Engineer: What surface does this nanobody cover?

Analyst: A mostly helical patch, mixing charged and hydrophobic side chains, on an HPr domain-containing protein from Planctomycetales. All structures and binding outcomes here are computed, with no measurements behind them.

Engineer: The target sequence is: METGNQPKATRAVEVKNPQGLHLRPGEAFARTASEFKSTIEVISGDRRVDGKSLLDIATLGASQGTQLEIEAHGPDAEVAVEVLAKIVETTSVDELTKEP

The starting binder is: EVQLVESGGGLVEAGGSLRLSCVASGLGVPFLSTAWFRQVPGQEREFVSHIRYSGRKTYYADSVKGRFTISRDNAKNAMYLQMNELKPDDTAVYYCAAHIFVIESYSSPSEYEFWGQGTQVTVSS

The predicted pose of the binder on its target:
């Protein structure tokens, strides 16, 4: 199946959640990223963190308006970046754990 | 427009089997959380089974463990419920439910954003 290289995908996104990628939205991101076989990294300026690590995402400190790059390497990389971008761009992510 | 369409319901004798299908359309990305719920008139929706996008995380209500198997085909945007050893107590309308993201409280109907119209399963004694 492999042709020698793992697929790579990248997606530039802007954080639109009013609370940013803090505890709740960051947890949703990390849980979602963990569903994919691909490695996931999130890049903000000079910082590059593991997208599957809640601690790493929380320490990134991405607030509303922050420009991020989501980078994935693996067999589901394209799907991964598309889904994760929706989390970053959706204003309702921080309510997933509180409200119906 | 996002749609979930169930099929495969019907009338079956106790001890028999049915296979339910749920096909999703209209979103453009896969649902990471998908589940089956069931409802008897006058009662709350009851959790039956949940499957994650990876297919590796599956969960079942105690009442159906060992008899029901949930699966999904991500290429077809489809989820299935194989129901074996059916009992009269399994009689209900079965609903497929879905959400774009991972749900931790997978047995709570309020966590799911999209729902199908339901398919009737009737198990005769």
């Amino acid at each position: 199946m492999e042709t020698g290289n793992q697929p790579k995908a990248t997606r530039a996104v802007e954080v639109k959640n009013p609370q940013g990628l803090h505890l709740r939205p960051g947890e949703a991101f990390a849980r979602t990223a963990s569903e994919f076989k691909s490695t996931i990294e999130v890049i903000s300026g000079d910082r590059r963190v593991d997208g599957k690590s809640l601690l790493d995402i929380a320490t990134l400190g991405a607030s509303q308006g922050t420009q991020l790059e989501i980078e994935a390497h693996g067999p589901d990389a394209e799907v991964a970046v598309e889904v994760l971008a929706k989390i970053v761009e959706t204003t309702s992510v921080d309510e997933l754990t509180k409200e119906p | 427009e996002v749609q979930l369409v169930e099929s495969g319901g019907g009338l079956v004798e106790a001890g028999g089997s049915l296979r339910l299908s749920c096909v999703a359309s209209g979103l453009g990305v896969p649902f990471l959380s998908t589940a089956w719920f069931r409802q008897v008139p006058g009662q709350e929706r009851e959790f039956v089974s949940h499957i994650r996008y990876s297919g590796r995380k599956t969960y079942y209500a105690d009442s159906v463990k060992g008899r029901f198997t949930i699966s999904r085909d991500n290429a077809k945007n489809a989820m299935y419920l194989q129901m074996n050893e059916l009992k009269p107590d399994d009689t209900a309308v079965y609903y497929c439910a879905a959400h774009i993201f991972v749900i931790e409280s997978y047995s709570s109907p309020s966590e799911y954003e999209f729902w199908g119209q339901g398919t009737q399963v009737t198990v005769s004694s």

Numbering runs sequentially along each chain, not by an antibody scheme. What does the binder touch initially?

Analyst: It has no reliable pose, so its original contacts are unknown. Each design builds on the incumbent, the best binder so far, and is compared with it.

Engineer: How would you classify the effect of S110N and E111D, in CDR3?

Analyst: Predicted binding is about unchanged, so the start stays. Both new residues only graze target Lys98, probably too lightly to matter.

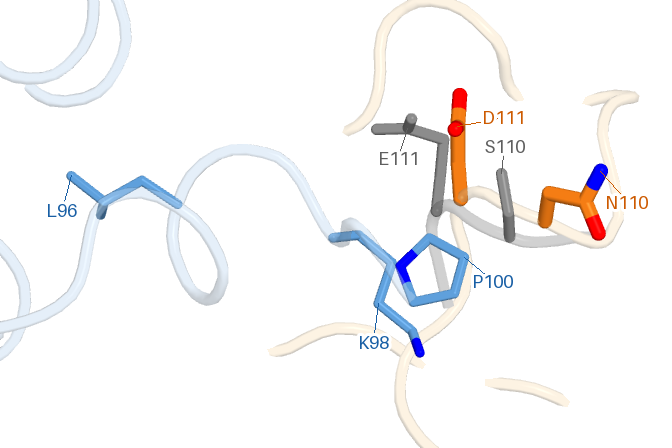
S110N and E111D near target Lys98, with old side chains gray, new ones orange and target residues blue. Each close-up shows one of several predicted models, with close polar atoms joined by dashes; only those that persist from model to model count as bonds in the text.

Engineer: Could Y53H in CDR2 and F101Y in CDR3 boost binding?

Analyst: No, they are predicted to reduce it. One ring shrinks and the other gains a hydroxyl, but no dependable pose explains the loss.

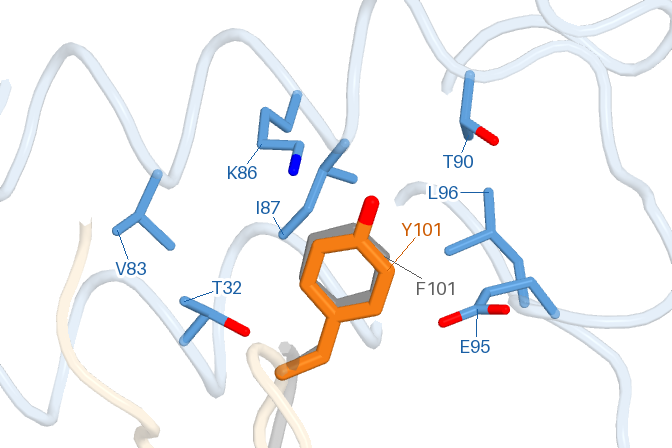
F101Y with target residues including Val83, Ile87 and Glu95.

Engineer: Are V29S and L32D, in CDR1, favourable?

Analyst: No, unfavourable in the prediction. Placement stays uncertain, though making two hydrophobic side chains polar may remove useful packing surface.

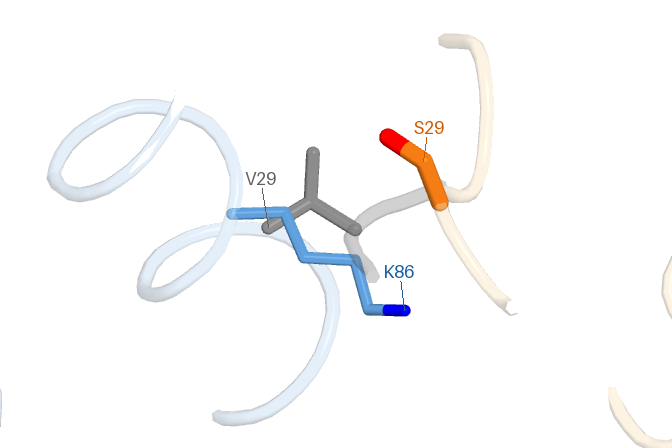
V29S near target Lys86, with the old binder laid onto the new pose.

Engineer: Imagine R52K in CDR2 with E104F in CDR3. How would affinity compare?

Analyst: It is modelled as lower. One substitution keeps a positive charge and the other trades an acid for a ring, but no trustworthy contacts reveal the cause.

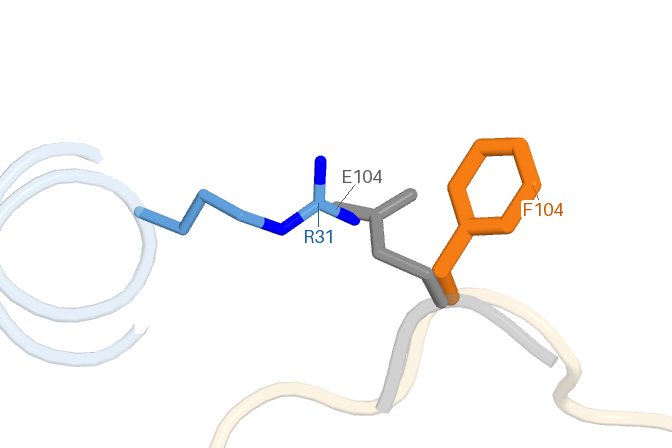
E104F near target Arg31.

Engineer: What is the effect of P30L in CDR1 with Y53P?

Analyst: Predicted binding decreases, and the pose remains unresolved. Proline restricts the backbone, so removing one and adding another may disturb both loops.

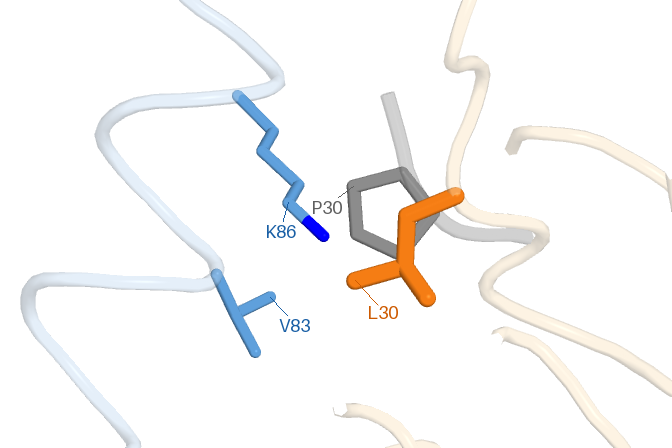
P30L near target Val83 and Lys86, with the old binder laid onto the new pose.

Engineer: Could V29P and S110T strengthen binding?

Analyst: No, it is expected to stay level. Binder Pro29 rests against target Lys86, apparently for little gain, while binder Thr110 finds no lasting partner.

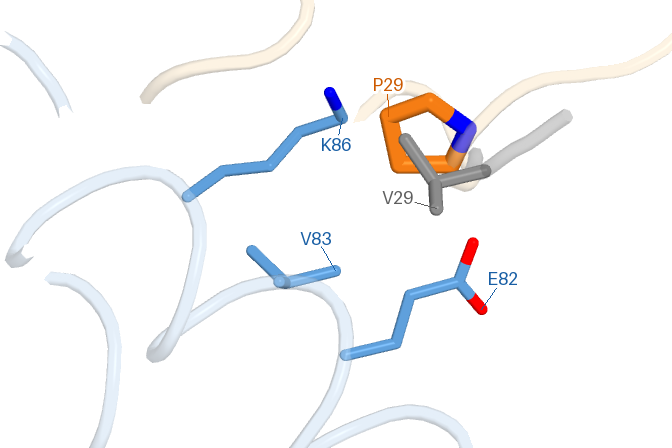
V29P near target Glu82, Val83 and Lys86.

Engineer: Is P30L with R52N a favourable change?

Analyst: No, it is computed to be unfavourable. CDR1 loses a proline and CDR2 a charge, but without a credible pose the reason stays open.

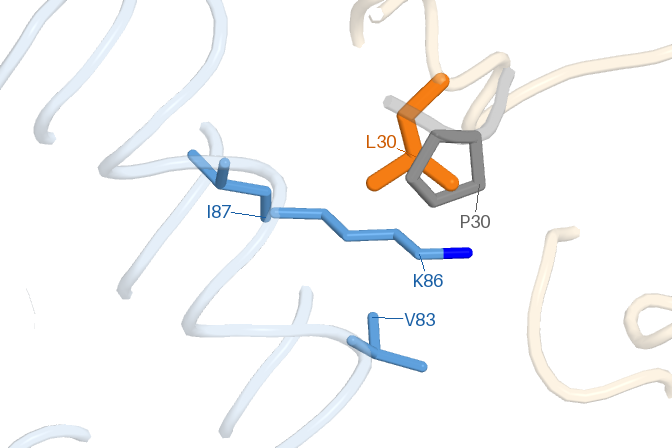
P30L near target Val83, Lys86 and Ile87, with the old binder laid onto the new pose.

Engineer: Suppose a design has R52Y plus I100D in CDR3. How does it compare?

Analyst: Predicted affinity is comparable, despite the shift toward negative charge. There is still no settled pose to interpret.

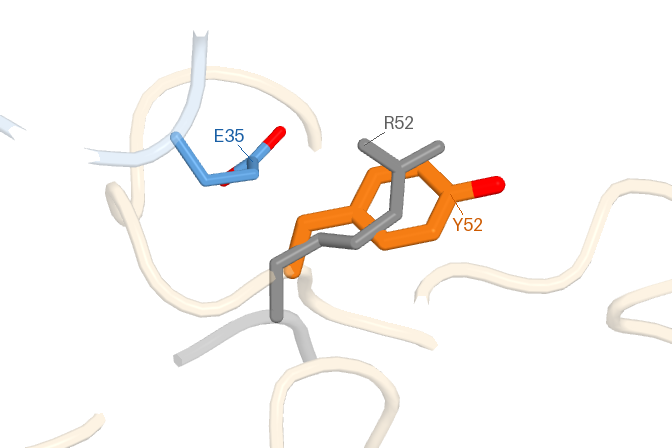
R52Y near target Glu35.

Engineer: How would you classify P30S with I100L?

Analyst: Modelled binding decreases. Serine loosens the backbone and leucine moves a side-chain branch, but no reliable contacts show which matters.

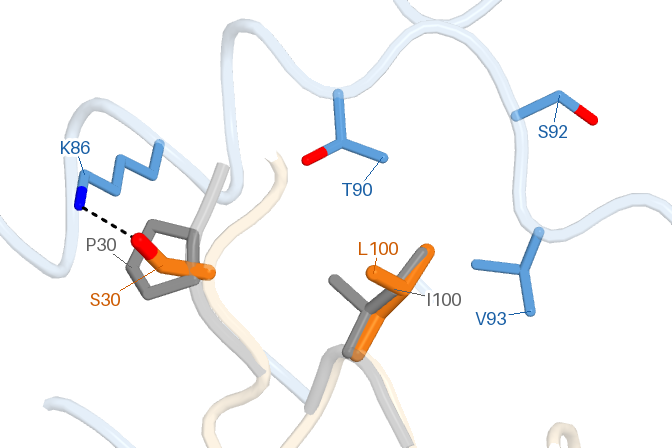
P30S and I100L with target Lys86, Thr90 and Val93, with the old binder laid onto the new pose.

Engineer: Could P30T and S110D boost binding?

Analyst: No, predicted binding stays level, and the start remains the incumbent. Binder Thr30 meets target Val79 and Val83, plausibly through its methyl group, while binder Asp110 makes no steady contact.

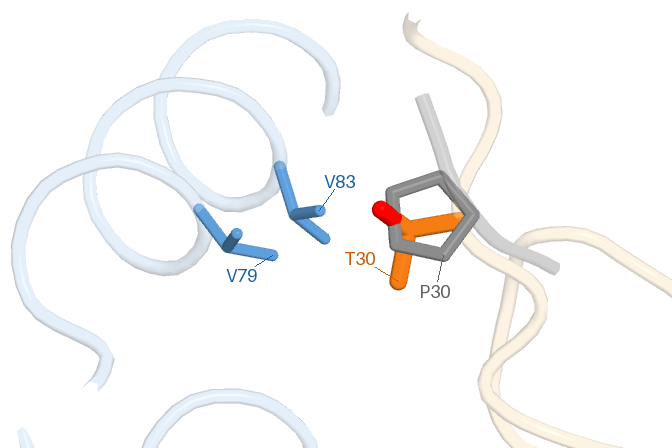
P30T near target Val79 and Val83.

Engineer: Imagine changing only L32P and F101K. How would affinity compare?

Analyst: It is predicted to be far higher, and this design becomes the incumbent. Binder Pro32 nestles against target Thr32 and Val83. Binder Lys101 lies against target Ala28 and Ile87 and forms a salt bridge with Asp94.

Lysine seems suited to this spot because its hydrocarbon stem can cover hydrophobic residues while its charged tip reaches an acid. Proline may brace CDR1 while offering a compact nonpolar surface. Neither substitution appears alone, and F101K may depend on its partner, so the credit stays shared.

Engineer: That design comes after Y53R with F101K, which is also made from the start. Is that earlier pair favourable?

Analyst: No, it is predicted to bind worse than the start and is not kept. Two aromatic residues become positive ones, with no dependable pose. Lys101 evidently does not guarantee a gain.

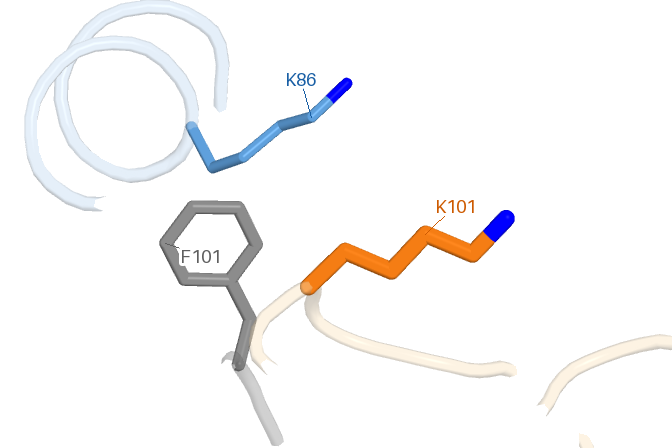
F101K in the Y53R design near target Lys86, with the old binder laid onto the new pose.

Engineer: Which substitutions carry forward from those two designs?

Analyst: L32P and F101K together, which give the binder a defined pose in which both CDR1 and CDR3 touch the target's helices.

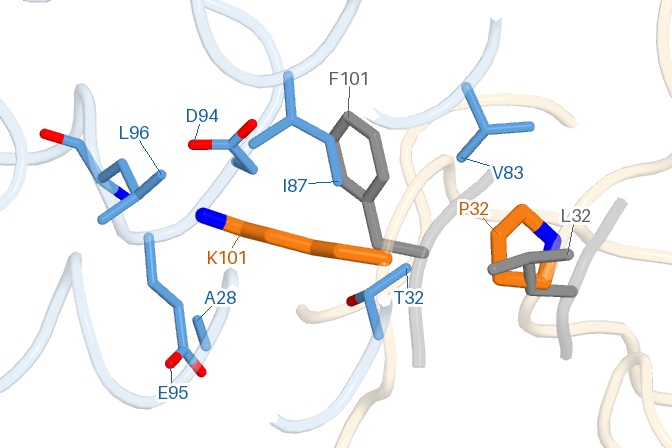
L32P and F101K with target Ala28, Thr32, Val83, Ile87 and Asp94.

Engineer: Classify L27W with H99R. In CDR1, Leu27 leans on target Lys86, and in CDR3, His99 grazes target Asp94.

Analyst: Predicted binding increases, and both join the incumbent. Binder Trp27 keeps the packing and adds a backbone hydrogen bond to target Lys86, while binder Arg99 has no steady partner. Binder Val29 trades target Val79 for Lys86, and binder Ile100 moves from target Lys86 to Thr90. The larger ring may settle CDR1 around the lysine, though its contribution is not isolated.

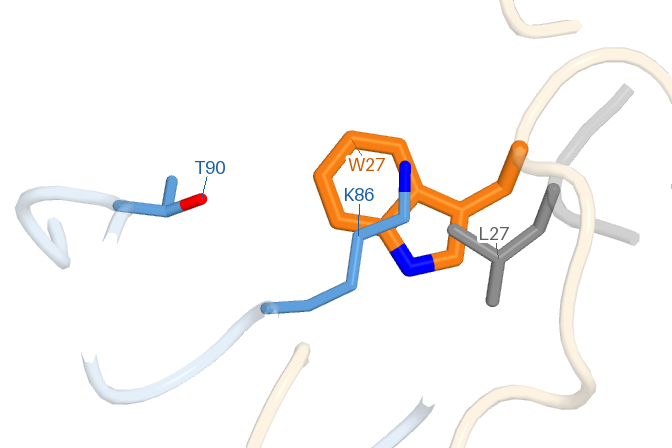
L27W near target Lys86 and Thr90.

Engineer: Could E104T and S107P, in CDR3, boost binding? Binder Glu104 brushes target Arg31, and binder Ser107 has no stable contact.

Analyst: No, they are predicted to reduce it. Binder Thr104 packs against target Glu27 and Ala28, while binder Pro107 stays unengaged. Binder Arg99 gains a salt bridge to target Asp94, and binder Val102 meets target Glu35. However, binder Glu111 comes close to target Asp94, so repulsion, or strain from the proline, may outweigh the added contacts.

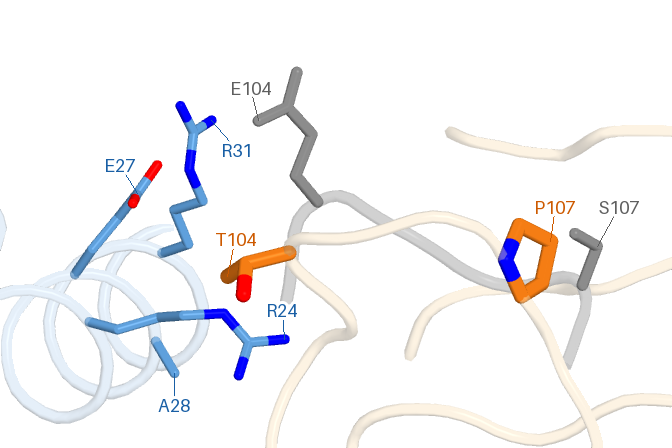
E104T and S107P with target Glu27, Ala28 and Arg31.

Engineer: Are P30I and K57H favourable? Binder Pro30 sits against target Val79, and Lys57 in CDR2 just reaches target Glu35.

Analyst: No, they are predicted to be strongly unfavourable, and the pose becomes unreliable. Isoleucine may fit poorly where the compact proline sits, but K57H could also contribute.

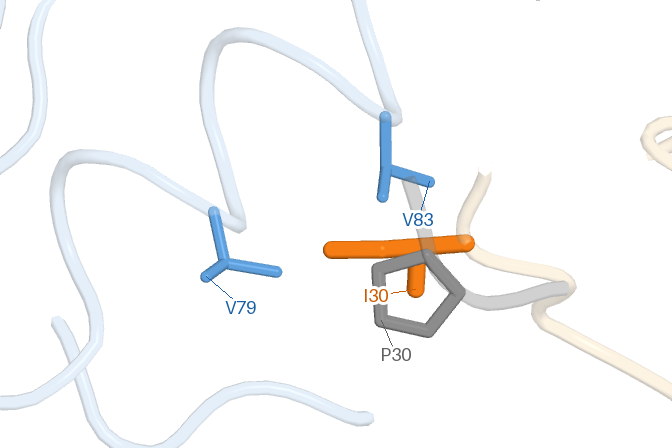
P30I near target Val79 and Val83, with the variant laid onto the earlier design's pose.

Engineer: Imagine E104T with S108D, both in CDR3. Binder Glu104 skims target Arg31, and binder Ser108 has no regular partner. How would affinity compare?

Analyst: It is computed to be far lower. The binder shifts, and neither new residue holds a target contact. Both designs containing E104T lose ground, but that does not isolate it as the cause.

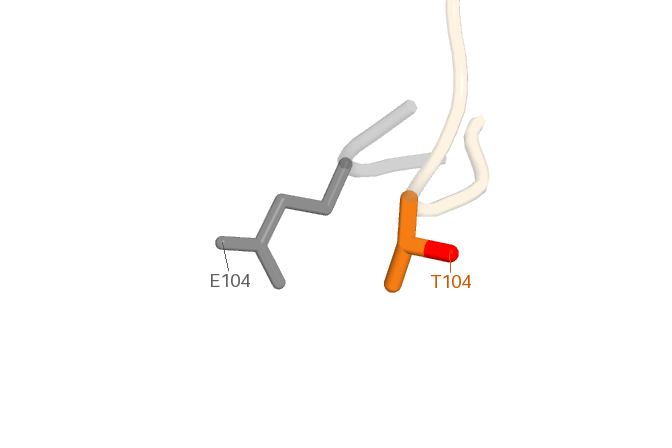
E104T, with the old binder laid onto the new pose and no target residue close enough to draw.

Engineer: What is the effect of P30S with I103V? Binder Pro30 contacts target Val79, while Ile103 in CDR3 lightly touches target Ala28, Arg31 and Asp94.

Analyst: Predicted binding decreases sharply, and no convincing pose remains. Both substitutions trim nonpolar surface, which may weaken packing or alter the loops' shapes.

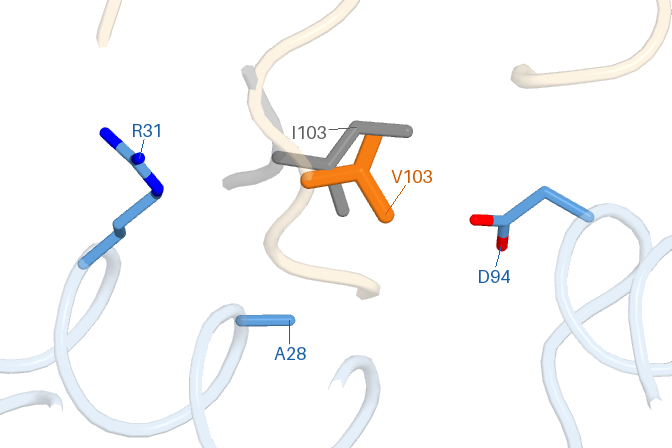
I103V near target Ala28, Arg31 and Asp94, with the variant laid onto the earlier design's pose.

Engineer: Could S54Y and S110N strengthen binding? Ser54 in CDR2 hydrogen-bonds to target Glu35 through backbone and side chain, and binder Ser110 grazes target Val93.

Analyst: No, binding is expected to fall steeply, and the pose turns uncertain. Bulky tyrosine probably cannot reproduce serine's close hydrogen bonds, although S110N cannot be excluded.

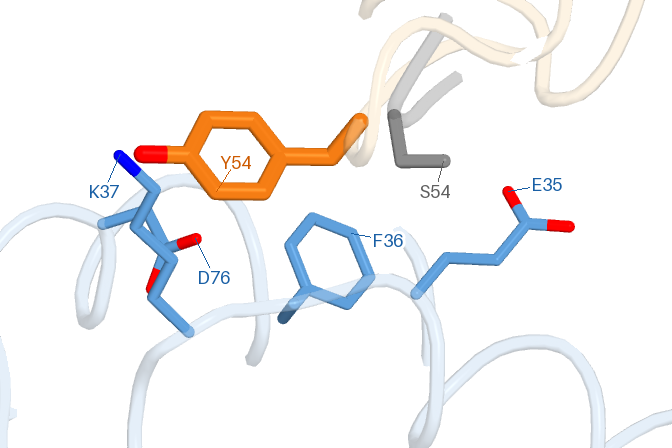
S54Y near target Glu35, Phe36, Lys37 and Asp76.

Engineer: Which design is best overall?

Analyst: The one carrying L27W, L32P, H99R and F101K. Its predicted binding is far better than the start's, with moderate confidence in the interface. Its sequence is: EVQLVESGGGLVEAGGSLRLSCVASGWGVPFPSTAWFRQVPGQEREFVSHIRYSGRKTYYADSVKGRFTISRDNAKNAMYLQMNELKPDDTAVYYCAARIKVIESYSSPSEYEFWGQGTQVTVSS

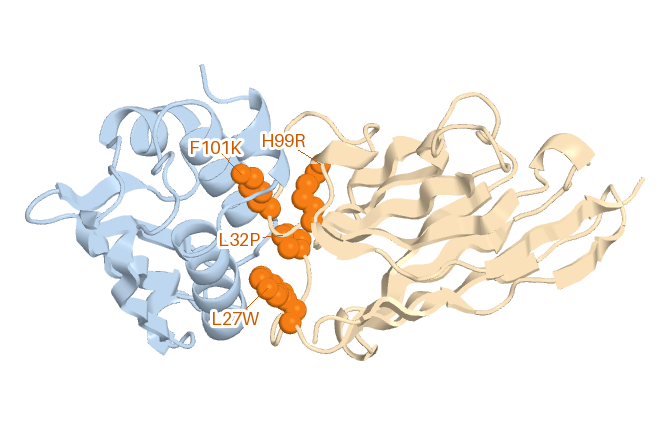
The final complex, with the target pale blue, the binder pale orange and side chains that differ from the start as orange spheres.

Engineer: What does this target want from a binder?

Analyst: The predictions favour a nonpolar CDR1, with Trp27 on target Lys86, Val29 against target Glu82, Val83 and Lys86, Pro30 on target Val79, and Pro32 on target Thr32 and Val83. In CDR2, they favour small, hydrogen-bonding Ser54 at target Glu35, where binder Arg52 and Tyr53 also pack, the latter reaching target Phe36.

In CDR3, they favour a long positive side chain at 101, crossing target Ala28 and Ile87 to pair with Asp94 and Glu95. Its hydrophobic neighbours pack too, Ile100 on target Thr90 and Val102 on target Arg31 and Thr32, while binder Glu111 pairs with target Lys98.

They argue against bulk at binder position 54, replacing Pro30 in this pose, and possibly more acid near target Asp94, where binder Glu113 already sits. Each of these cautions is an inference from paired substitutions.